Side-chain substitutions in a minibinder against a Commensalibacter Sel1 domain-containing protein

The site on this Sel1 domain-containing protein from Commensalibacter poses a problem of mixed chemistry. Its largely helical surface sets aliphatic side chains, methionines and tyrosines among acidic and basic groups, so a binder must cover nonpolar patches without leaving buried charges unpaired.

Target sequence: MKLSKYILIVSFCVIFYAPNLFADDTNQLNLTELKQKAIQGDTTAQTTLGDLYKQGKGVPQDYAKYIEWYTKSNKKLGTSINIGLTKIYFKGKNLPQDYIDAAEKGDIKVQMLLGMLYSKGEDVPKDYTQAVKWYTKAADQGNKDAQVLLGIIYEDGEGIPQDYAKALEWYTKAADQDDKDAQILLGSMYRYGKGVPKDSSKALEWYRKVADQGYQEIQYMITVMPQE

Starting design, an 82-residue minibinder: MREELIRRLKPRGYRLLRYIFRENGESSDEIRKLRAYRIFEAFVEDRPGLNKEEAYRIFEEVYREFQEEFVDRAFRRFVERD

Backbone model:
Amino acid sequence: MKLSKYILIVSFCVIFYAPNLFADDTNQLNLTELKQKAIQGDTTAQTTLGDLYKQGKGVPQDYAKYIEWYTKSNKKLGTSINIGLTKIYFKGKNLPQDYIDAAEKGDIKVQMLLGMLYSKGEDVPKDYTQAVKWYTKAADQGNKDAQVLLGIIYEDGEGIPQDYAKALEWYTKAADQDDKDAQILLGSMYRYGKGVPKDSSKALEWYRKVADQGYQEIQYMITVMPQE
Amino acid sequence: MREELIRRLKPRGYRLLRYIFRENGESSDEIRKLRAYRIFEAFVEDRPGLNKEEAYRIFEEVYREFQEEFVDRAFRRFVERD
């Protein structure tokens, strides 16, 4: 049973990645090369390095560095911890003003970041009025995420008055841009009669449009859920 | 009956997350999670015996497991590229 020693070493290295476990200076060199590429602006290297810091594979776990590298790459951030560490980065001197200036000049990514920062409230006091302000600027520029998020915010009514009419308006704008999630959520508003009379036929029309676009996981949910 | 409903919901929540995260690749993880949760909630909203807080707890459990698998796959692909 010589295989068990080999499998144990390989499995341990793969799961908890540590370049030293291969006993090979090439692994040390690859991490150094990865860091150099990330510093030079290689977005794949930046997200890869961020993932290593998130899981603590080959480096000590460090969520701040995970967020820093993902932010530099302009790739999406995945958690409220990520937003929190972005706020910590903002506290580092005049960075908030530079971001506010960029958002006012129409930078959609910064507008979305500010909207998320205020809507979560984990790093600054929650302020849905500010969140709606920044999301609306991004949504007016056609950003589908902002349009969907505004729909969710107005449908939920947390921190601002619930307004199904505005939720419908924003979901419709995203759905008109072929946003499949917005089309499903519009269908659900008709299914439950939120801001419109309950209308199962209209709900089904929206759900079918998503299914016709090949959104098979939602097709299963639509078809099977009533049978549960 | 409640435990049976939860047992059926978890695999569907996982498949919803996998699809939304794949198909909304330009969106942040937080946005994709919010999209997925709102859709998950919409399909269970009228189910008896499942309140909003419990639906959220089920979704959060599935999301945490999904997030761990997603990061592991990205790391394996990086290792295999070299």
């Amino acid at each position: 049973m010589k295989l068990s020693k080999y499998i144990l070493i390989v499995s341990f290295c793969v799961i908890f990645y540590a370049p030293n476990l291969f006993a090979d200076d090439t692994n040390q060199l690859n991490l150094t090369e990865l860091k150099q590429k990330a510093i030079q602006g290689d977005t794949t290297a930046q997200t890869t390095l961020g993932d290593l810091y998130k899981q603590g594979k080959g480096v000590p776990q460090d969520y701040a560095k995970y967020i820093e590298w993902y932010t530099k790459s302009n790739k999406k951030l995945g958690t409220s911890i990520n937003i929190g560490l972005t706020k910590i980065y903002f506290k580092g001197k005049n960075l908030p003003q530079d971001y506010i200036d960029a958002a006012e000049k129409g930078d959609i990514k910064v507008q979305m970041l500010l909207g998320m920062l205020y809507s979560k409230g984990e790093d600054v006091p929650k302020d849905y009025t500010q969140a709606v302000k920044w999301y609306t600027k991004a949504a007016d520029q056609g950003n589908k995420d902002a349009q969907v998020l505004l729909g969710i915010i107005y449908e939920d009514g947390e921190g601002i008055p619930q307004d199904y009419a505005k939720a419908l308006e924003w979901y419709t704008k995203a759905a008109d841009q072929d946003d499949k999630d917005a089309q499903i959520l519009l269908g659900s508003m008709y299914r439950y009669g939120k801001g419109v009379p309950k209308d199962s036929s209209k709900a089904l029309e929206w759900y079918r449009k998503v299914a016709d676009q090949g959104y098979q996981e939602i097709q299963y949910m639509i078809t099977v859920m009533p049978q549960e | 009956m409640r435990e049976e409903l939860i047992r059926r919901l978890k695999p569907r929540g996982y498949r919803l997350l996998r699809y939304i995260f794949r198909e909304n690749g330009e969106s942040s993880d937080e946005i994709r999670k919010l999209r997925a949760y709102r859709i998950f909630e919409a399909f269970v909203e009228d189910r008896p015996g499942l309140n909003k807080e419990e639906a959220y707890r089920i979704f959060e459990e599935v999301y945490r497991e999904f997030q761990e698998e997603f990061v592991d796959r990205a790391f394996r692909r990086f290792v295999e590229r070299d």

All structures and effects described here are predicted, and none comes from measurement. The starting binder meets the site mainly through its second helix, with further contacts from the first helix and from loops. Each mutant is made from, and compared with, the best design so far, called the baseline.

1. Where Ile20Leu and Phe75Met are made, the binder's predicted affinity slips. In helix 1, position 20 only grazes target Asp181 with either side chain. Loop residue Phe75 rests against target Tyr17, whereas methionine finds no lasting partner, and the binder shifts. Loss of the aromatic pairing may contribute, although its effect cannot be separated from that of Ile20Leu. The starting design remains the baseline.

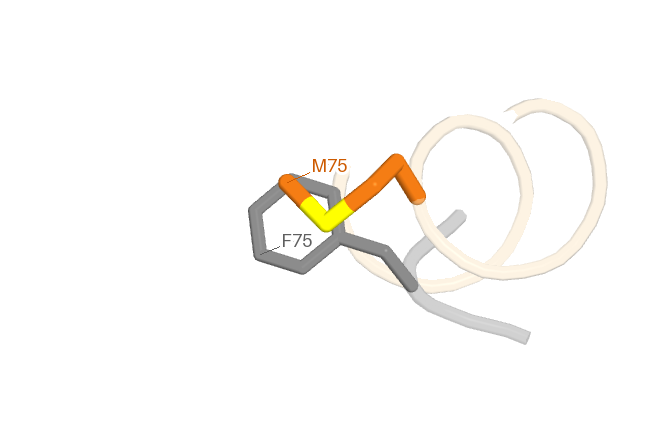
Phe75Met, with the old binder laid onto the new pose, the old side chain gray and the new one orange; target residues, blue in close-ups, are too distant to appear here. In every panel, a dashed line is a polar contact in that particular model; the text goes by what most predictions agree on, which may be fewer bonds.

2. The bottom line on Arg32Trp and Arg47Leu is poorer predicted binding. Position 32 in helix 2 has no stable target contact before or after, and loop position 47 gives up a marginal contact with target Met225. As the binder moves, its Glu23 reaches target Tyr215 and its Leu34 reaches target Ile152, but its Ser27 loses a hydrogen bond to target Asp145. The cost may therefore be indirect. Neither substitution is kept.

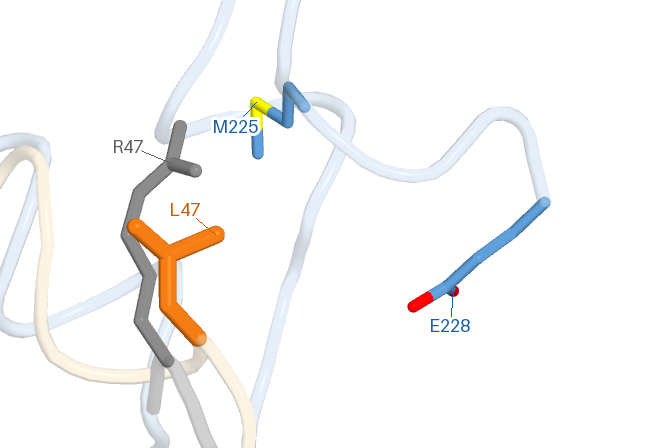
Arg47Leu, with target Met225 and Glu228.

3. In the Asp29Asn and Phe43Ala mutant, the modelled interaction with the target is weakened. Both positions lie in helix 2, where residue 29 makes no persistent contact in either form. Phe43 lies against target Ile218 and Met221, while alanine retains only Met221. The pose changes, and binder Glu30 loses its packing against target Lys120. Reduced coverage of a nonpolar patch is a plausible cause, and the baseline stands.

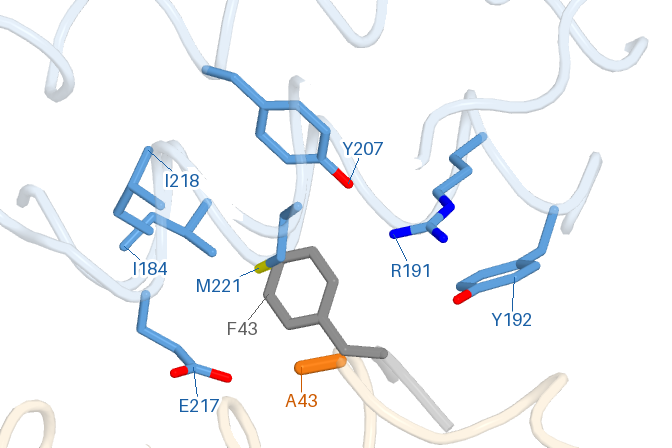
Phe43Ala, with target residues including Ile184, Ile218 and Met221.

4. Given Glu23Asn and Ile31Val, binding is expected to improve. In helix 1, Glu23 only brushes target Lys180, and asparagine has no regular partner. In helix 2, valine keeps the contacts of Ile31 with target Met116 and Asp145 but loses Leu149, and the binder repositions. These contacts do not explain the gain. Both substitutions enter the baseline.

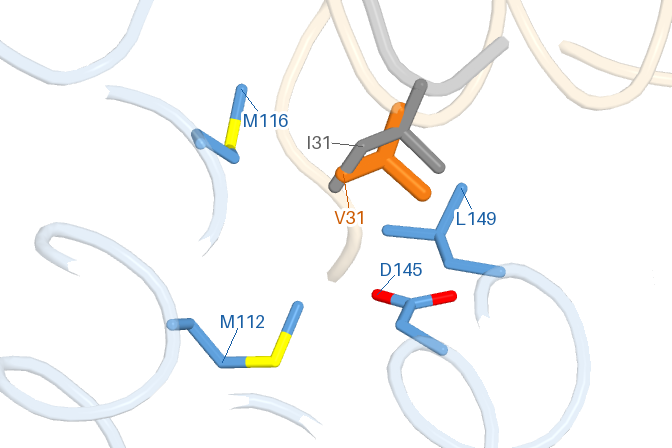
Ile31Val, with target Met112, Met116, Asp145 and Leu149.

5. The Ala42Leu and Phe43Glu mutant is predicted to engage the target less strongly than the baseline does. In helix 2, position 42 trades a backbone hydrogen bond to target Tyr192 for packing against Ser188 and Met221. Position 43 exchanges contacts with target Ile184, Ile218 and Met221 for a hydrogen bond to Tyr215, and binder Asp46 gains one to target Tyr192. A carboxylate is probably a poor replacement for a ring among these nonpolar residues, though Ala42Leu may share the cost. The pair is discarded.

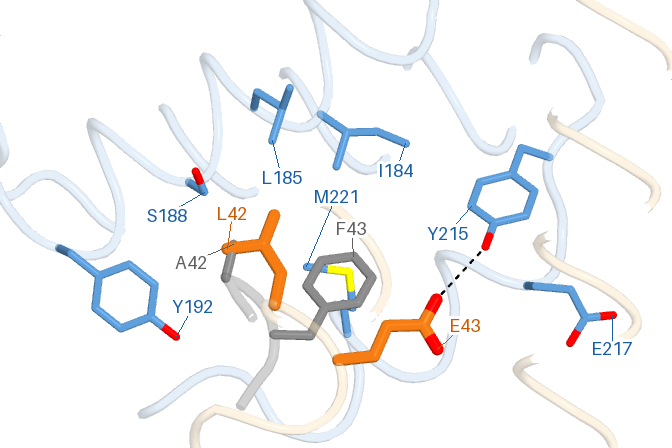
Phe43Glu and Ala42Leu, with target residues including Ile184, Ser188, Tyr192, Tyr215 and Met221.

6. Following Arg12Tyr and Ile39Val, computed binding to the target is reduced. Position 12 in helix 1 lies against target Tyr220 with either side chain. In helix 2, Ile39 contacts target Asp181, Ile184 and Leu185, but the shorter valine no longer reaches Asp181, and the pose alters. Looser packing could be responsible, as could removal of a positive charge near target Glu217. The baseline is unchanged.

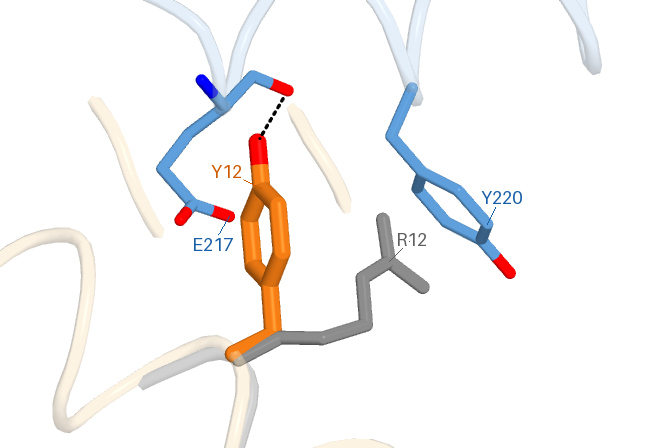
Arg12Tyr, with target Glu217 and Tyr220 and the old binder laid onto the new pose.

7. Where Asp29Tyr and Glu45Asp are made, modelled affinity falls. Both lie in helix 2. Tyr29 acquires a glancing contact with target Val10, and Asp45 preserves the glutamate's packing against target Tyr192 and its salt bridge to Lys194. The binder shifts, however, bringing its Glu41 close to target Asp156. Repulsion between these carboxylates may account for the decline, and neither substitution is retained.

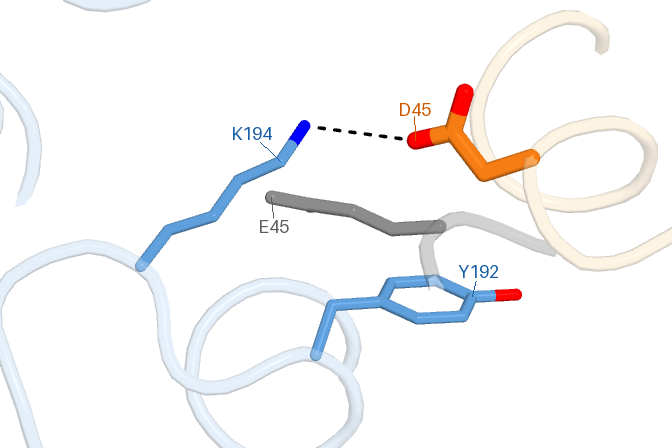
Glu45Asp, with target Tyr192 and Lys194.

8. For Tyr19Gln and Phe78Glu, the net result is improved predicted binding. In helix 1, glutamine maintains the tyrosine's contact with target Tyr215 and adds a hydrogen bond to the backbone of Gln216. Loop position 78 has no consistent partner in either form. In the adjusted pose, binder Lys52 forms a salt bridge with target Asp156, while binder Val31 leaves target Met116. The new polar interactions plausibly outweigh that loss, although neither substitution is tested alone. Both are carried forward.

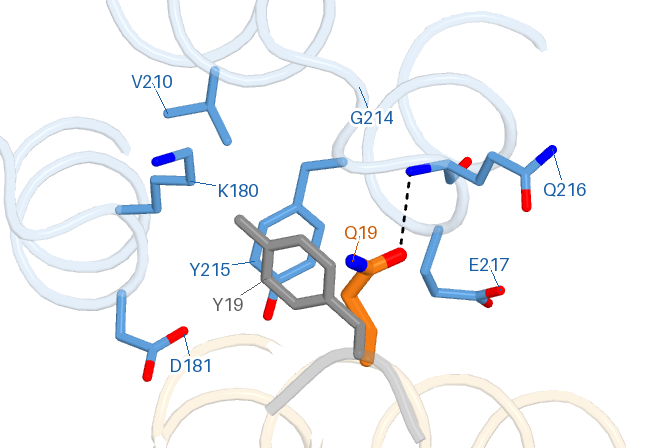
Tyr19Gln, with target residues including Tyr215, Gln216 and Glu217.

9. In the Glu30Asp and Arg38Gln mutant, the predicted interaction is greatly weakened. In helix 2 of the baseline, Glu30 contacts target Met116 and forms a salt bridge with Lys120. Binder Arg38 lies across target Ile152 and Leu185 and pairs with Glu155, despite the nearby positive charge of Lys194. The mutant cannot be placed reliably, so its contacts are unknown. Shortening one side chain and neutralizing the other may disrupt both salt bridges. The baseline stands.

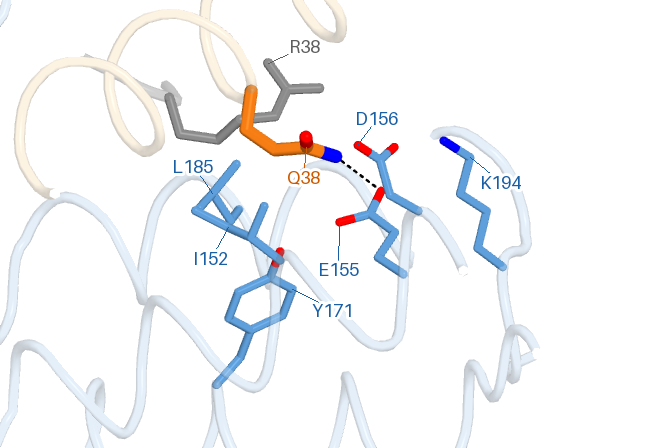
Arg38Gln, with target residues including Ile152, Glu155, Leu185 and Lys194.

10. Given Ile20Val and Asp72Pro, stronger binding is expected. Valine in helix 1 skims target Asp181 and Tyr215 just as isoleucine does, and loop position 72 has no sustained target contact before or after. The contacts offer no explanation, although proline might act by restricting the binder's loop. This mutant becomes the baseline.

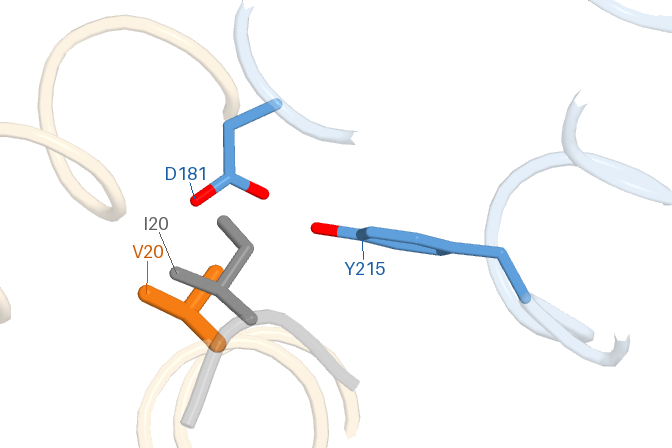
Ile20Val, with target Asp181 and Tyr215.

11. The Asn24Leu and Arg47Trp mutant is modelled as engaging the target far less strongly than the baseline does. Both original loop residues make hydrogen bonds, Asn24 to target Asp181 and Arg47 to target Tyr220, and neither replacement holds a contact. The binder moves, adding packing between its Val31 and target Leu149 and between its Arg35 and target Asp181. That packing apparently cannot make up for the lost hydrogen bonds, and the pair is dropped.

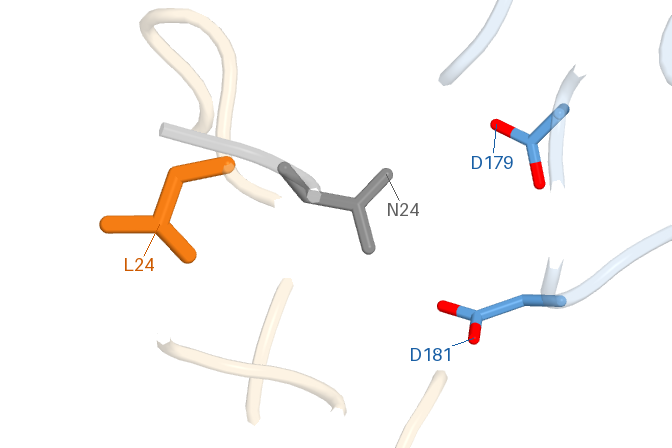
Asn24Leu, with target Asp179 and Asp181.

12. Following Leu34Val and Val79Gln, predicted binding is essentially unaltered. Valine in helix 2 preserves the leucine's contact with target Leu149, and loop position 79 has no stable partner with either residue. A smaller aliphatic side chain seems sufficient at position 34, but with no clear gain the baseline is retained.

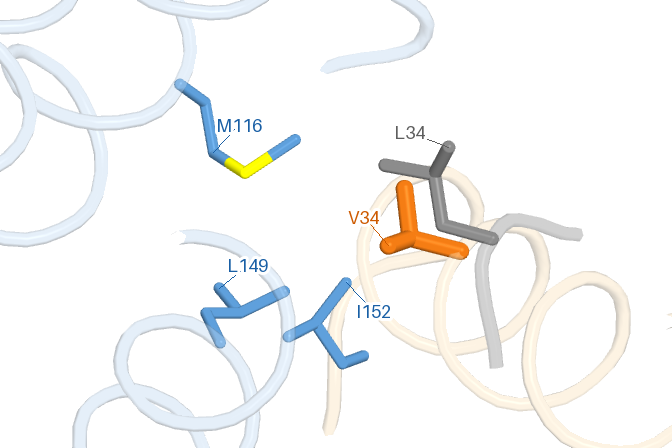
Leu34Val, with target Met116, Leu149 and Ile152.

13. Where Ile39Arg and Asp46Met are made, computed affinity drops sharply. In the baseline, Ile39 in helix 2 sits against target Asp181, Ile184 and Leu185, while loop residue Asp46 forms a salt bridge with target Arg191 and contacts Tyr192. No dependable arrangement emerges for the mutant complex. Arginine may fit poorly against the aliphatic residues even with an aspartate nearby, and methionine cannot form the salt bridge. Either could dominate, and neither is kept.

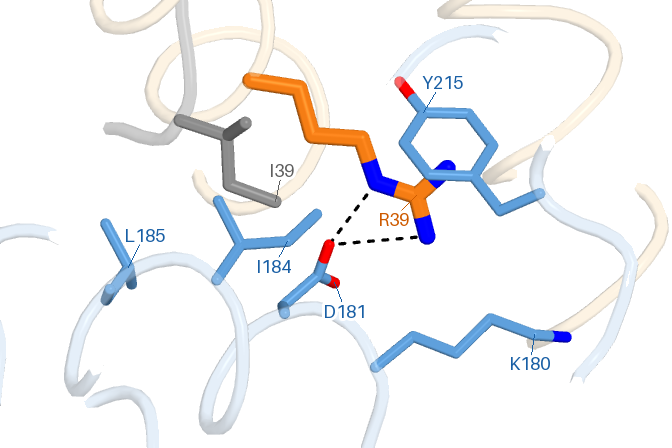
Ile39Arg, with target residues including Asp181, Ile184 and Leu185.

14. The overall result of Asn23Arg and Asp46Glu is poorer predicted binding. In helix 1, arginine turns the asparagine's faint contacts with target Lys180 and Tyr215 into close packing and adds a salt bridge to Asp181. The pose changes, and binder Arg12 gains a hydrogen bond to target Tyr220. In the loop, Glu46 still meets target Tyr192 but lacks the salt bridge to Arg191. This suggests that side-chain length matters at position 46, although the arginine could also draw the binder into a less favorable position. The baseline is unchanged.

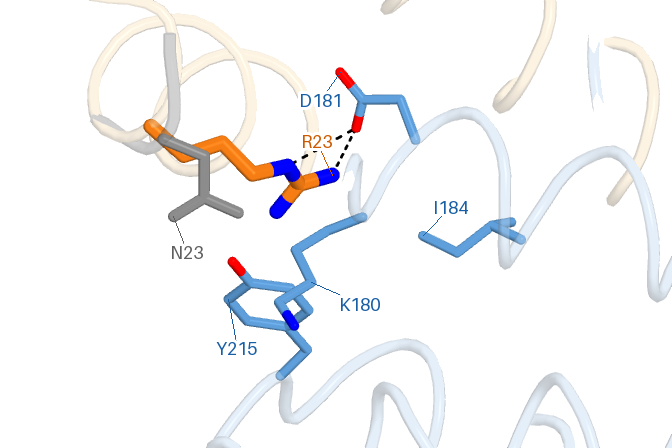
Asn23Arg, with target Lys180, Asp181, Ile184 and Tyr215.

15. In the Leu34Arg and Val79His mutant, the modelled interaction is roughly preserved. Arg34 in helix 2 contacts target Leu149 and also Ile152, presumably through its aliphatic stem, while loop position 79 remains without a lasting partner. Binder Glu41 comes near the like-charged target Asp156, which may offset the added packing. The substitutions are not carried forward.

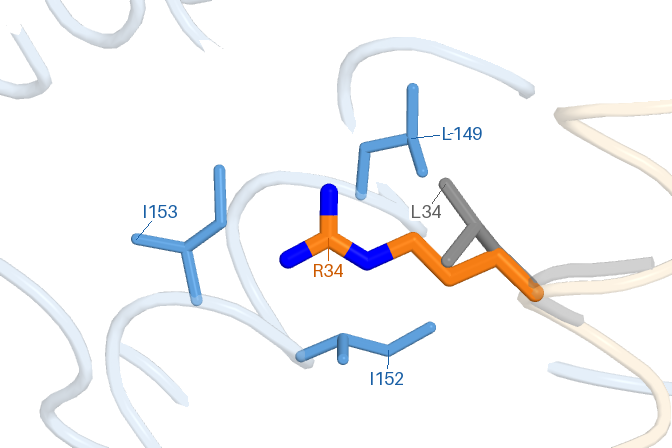
Leu34Arg, with target Leu149, Ile152 and Ile153.

16. Given Arg15Tyr and Arg38Val, binding is expected to be greatly diminished. Arg15 in helix 1 supplies a salt bridge to target Glu217, and Arg38 in helix 2 supplies one to target Glu155 while covering Ile152 and Leu185. Neither replacement is charged, and the mutant's position on the target is too uncertain for contacts to be assigned. Together with mutant 9, this points to Arg38 as important, though it is never changed alone. The baseline stands.

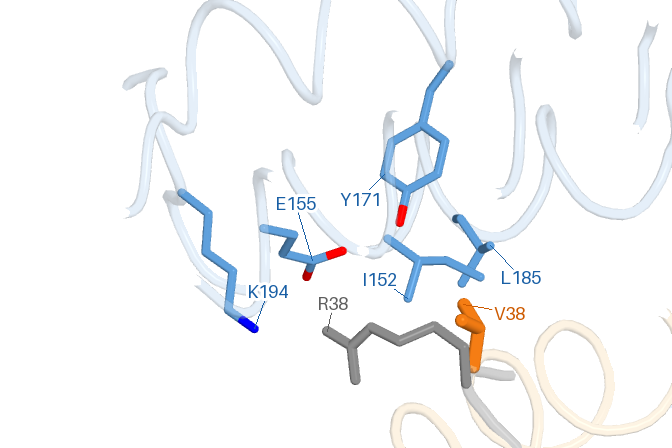
Arg38Val, laid onto the earlier design's pose, with target residues including Ile152, Glu155 and Leu185.

The best design overall is mutant 10, which carries Tyr19Gln, Ile20Val, Glu23Asn, Ile31Val, Asp72Pro and Phe78Glu. Its predicted binding is far better than that of the starting design, and its interface is modelled with confidence.

Final sequence: MREELIRRLKPRGYRLLRQVFRNNGESSDEVRKLRAYRIFEAFVEDRPGLNKEEAYRIFEEVYREFQEEFVPRAFRREVERD

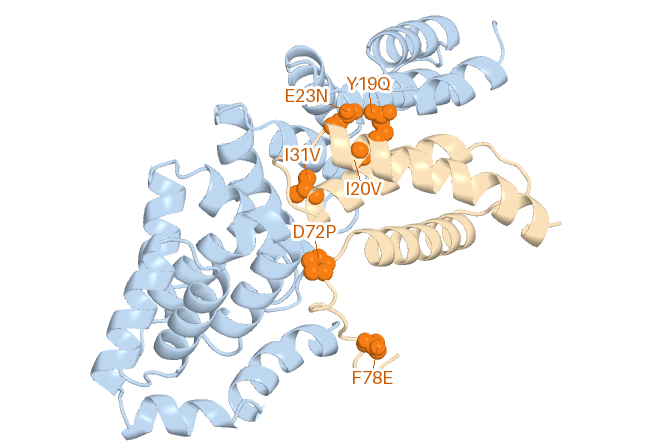
The whole final complex, with the target pale blue, the binder pale orange and side chains that differ from the start as orange spheres.

For this target, the predictions favor a helix that covers the nonpolar patches and pairs with the charges around them. Binder position 39 appears to suit isoleucine against target Ile184 and Leu185, and position 43 a large nonpolar side chain such as phenylalanine against target Ile218 and Met221. Arginine at position 38 offers both packing and a partner for target Glu155. Binder Arg35, which is never varied, pairs with target Asp145, Asp179 and Asp181, while binder Glu30, Glu45 and Asp46 meet target Lys120, Lys194 and Arg191, respectively.

Around this core, the favored design keeps arginines at positions 12 and 15 for target Glu217, glutamine at 19 against target Tyr215, and hydrogen-bonding side chains at 24, 27 and 47. Position 34 tolerates leucine, valine or arginine, all of which reach target Leu149. Because the substitutions come in pairs, these preferences remain inferences. The predictions argue against removing interfacial salt bridges, replacing hydrogen-bonding loop residues with hydrophobic ones, shrinking or charging positions 39 and 43, and accepting new contacts at the expense of the pairing between binder Asp46 and target Arg191.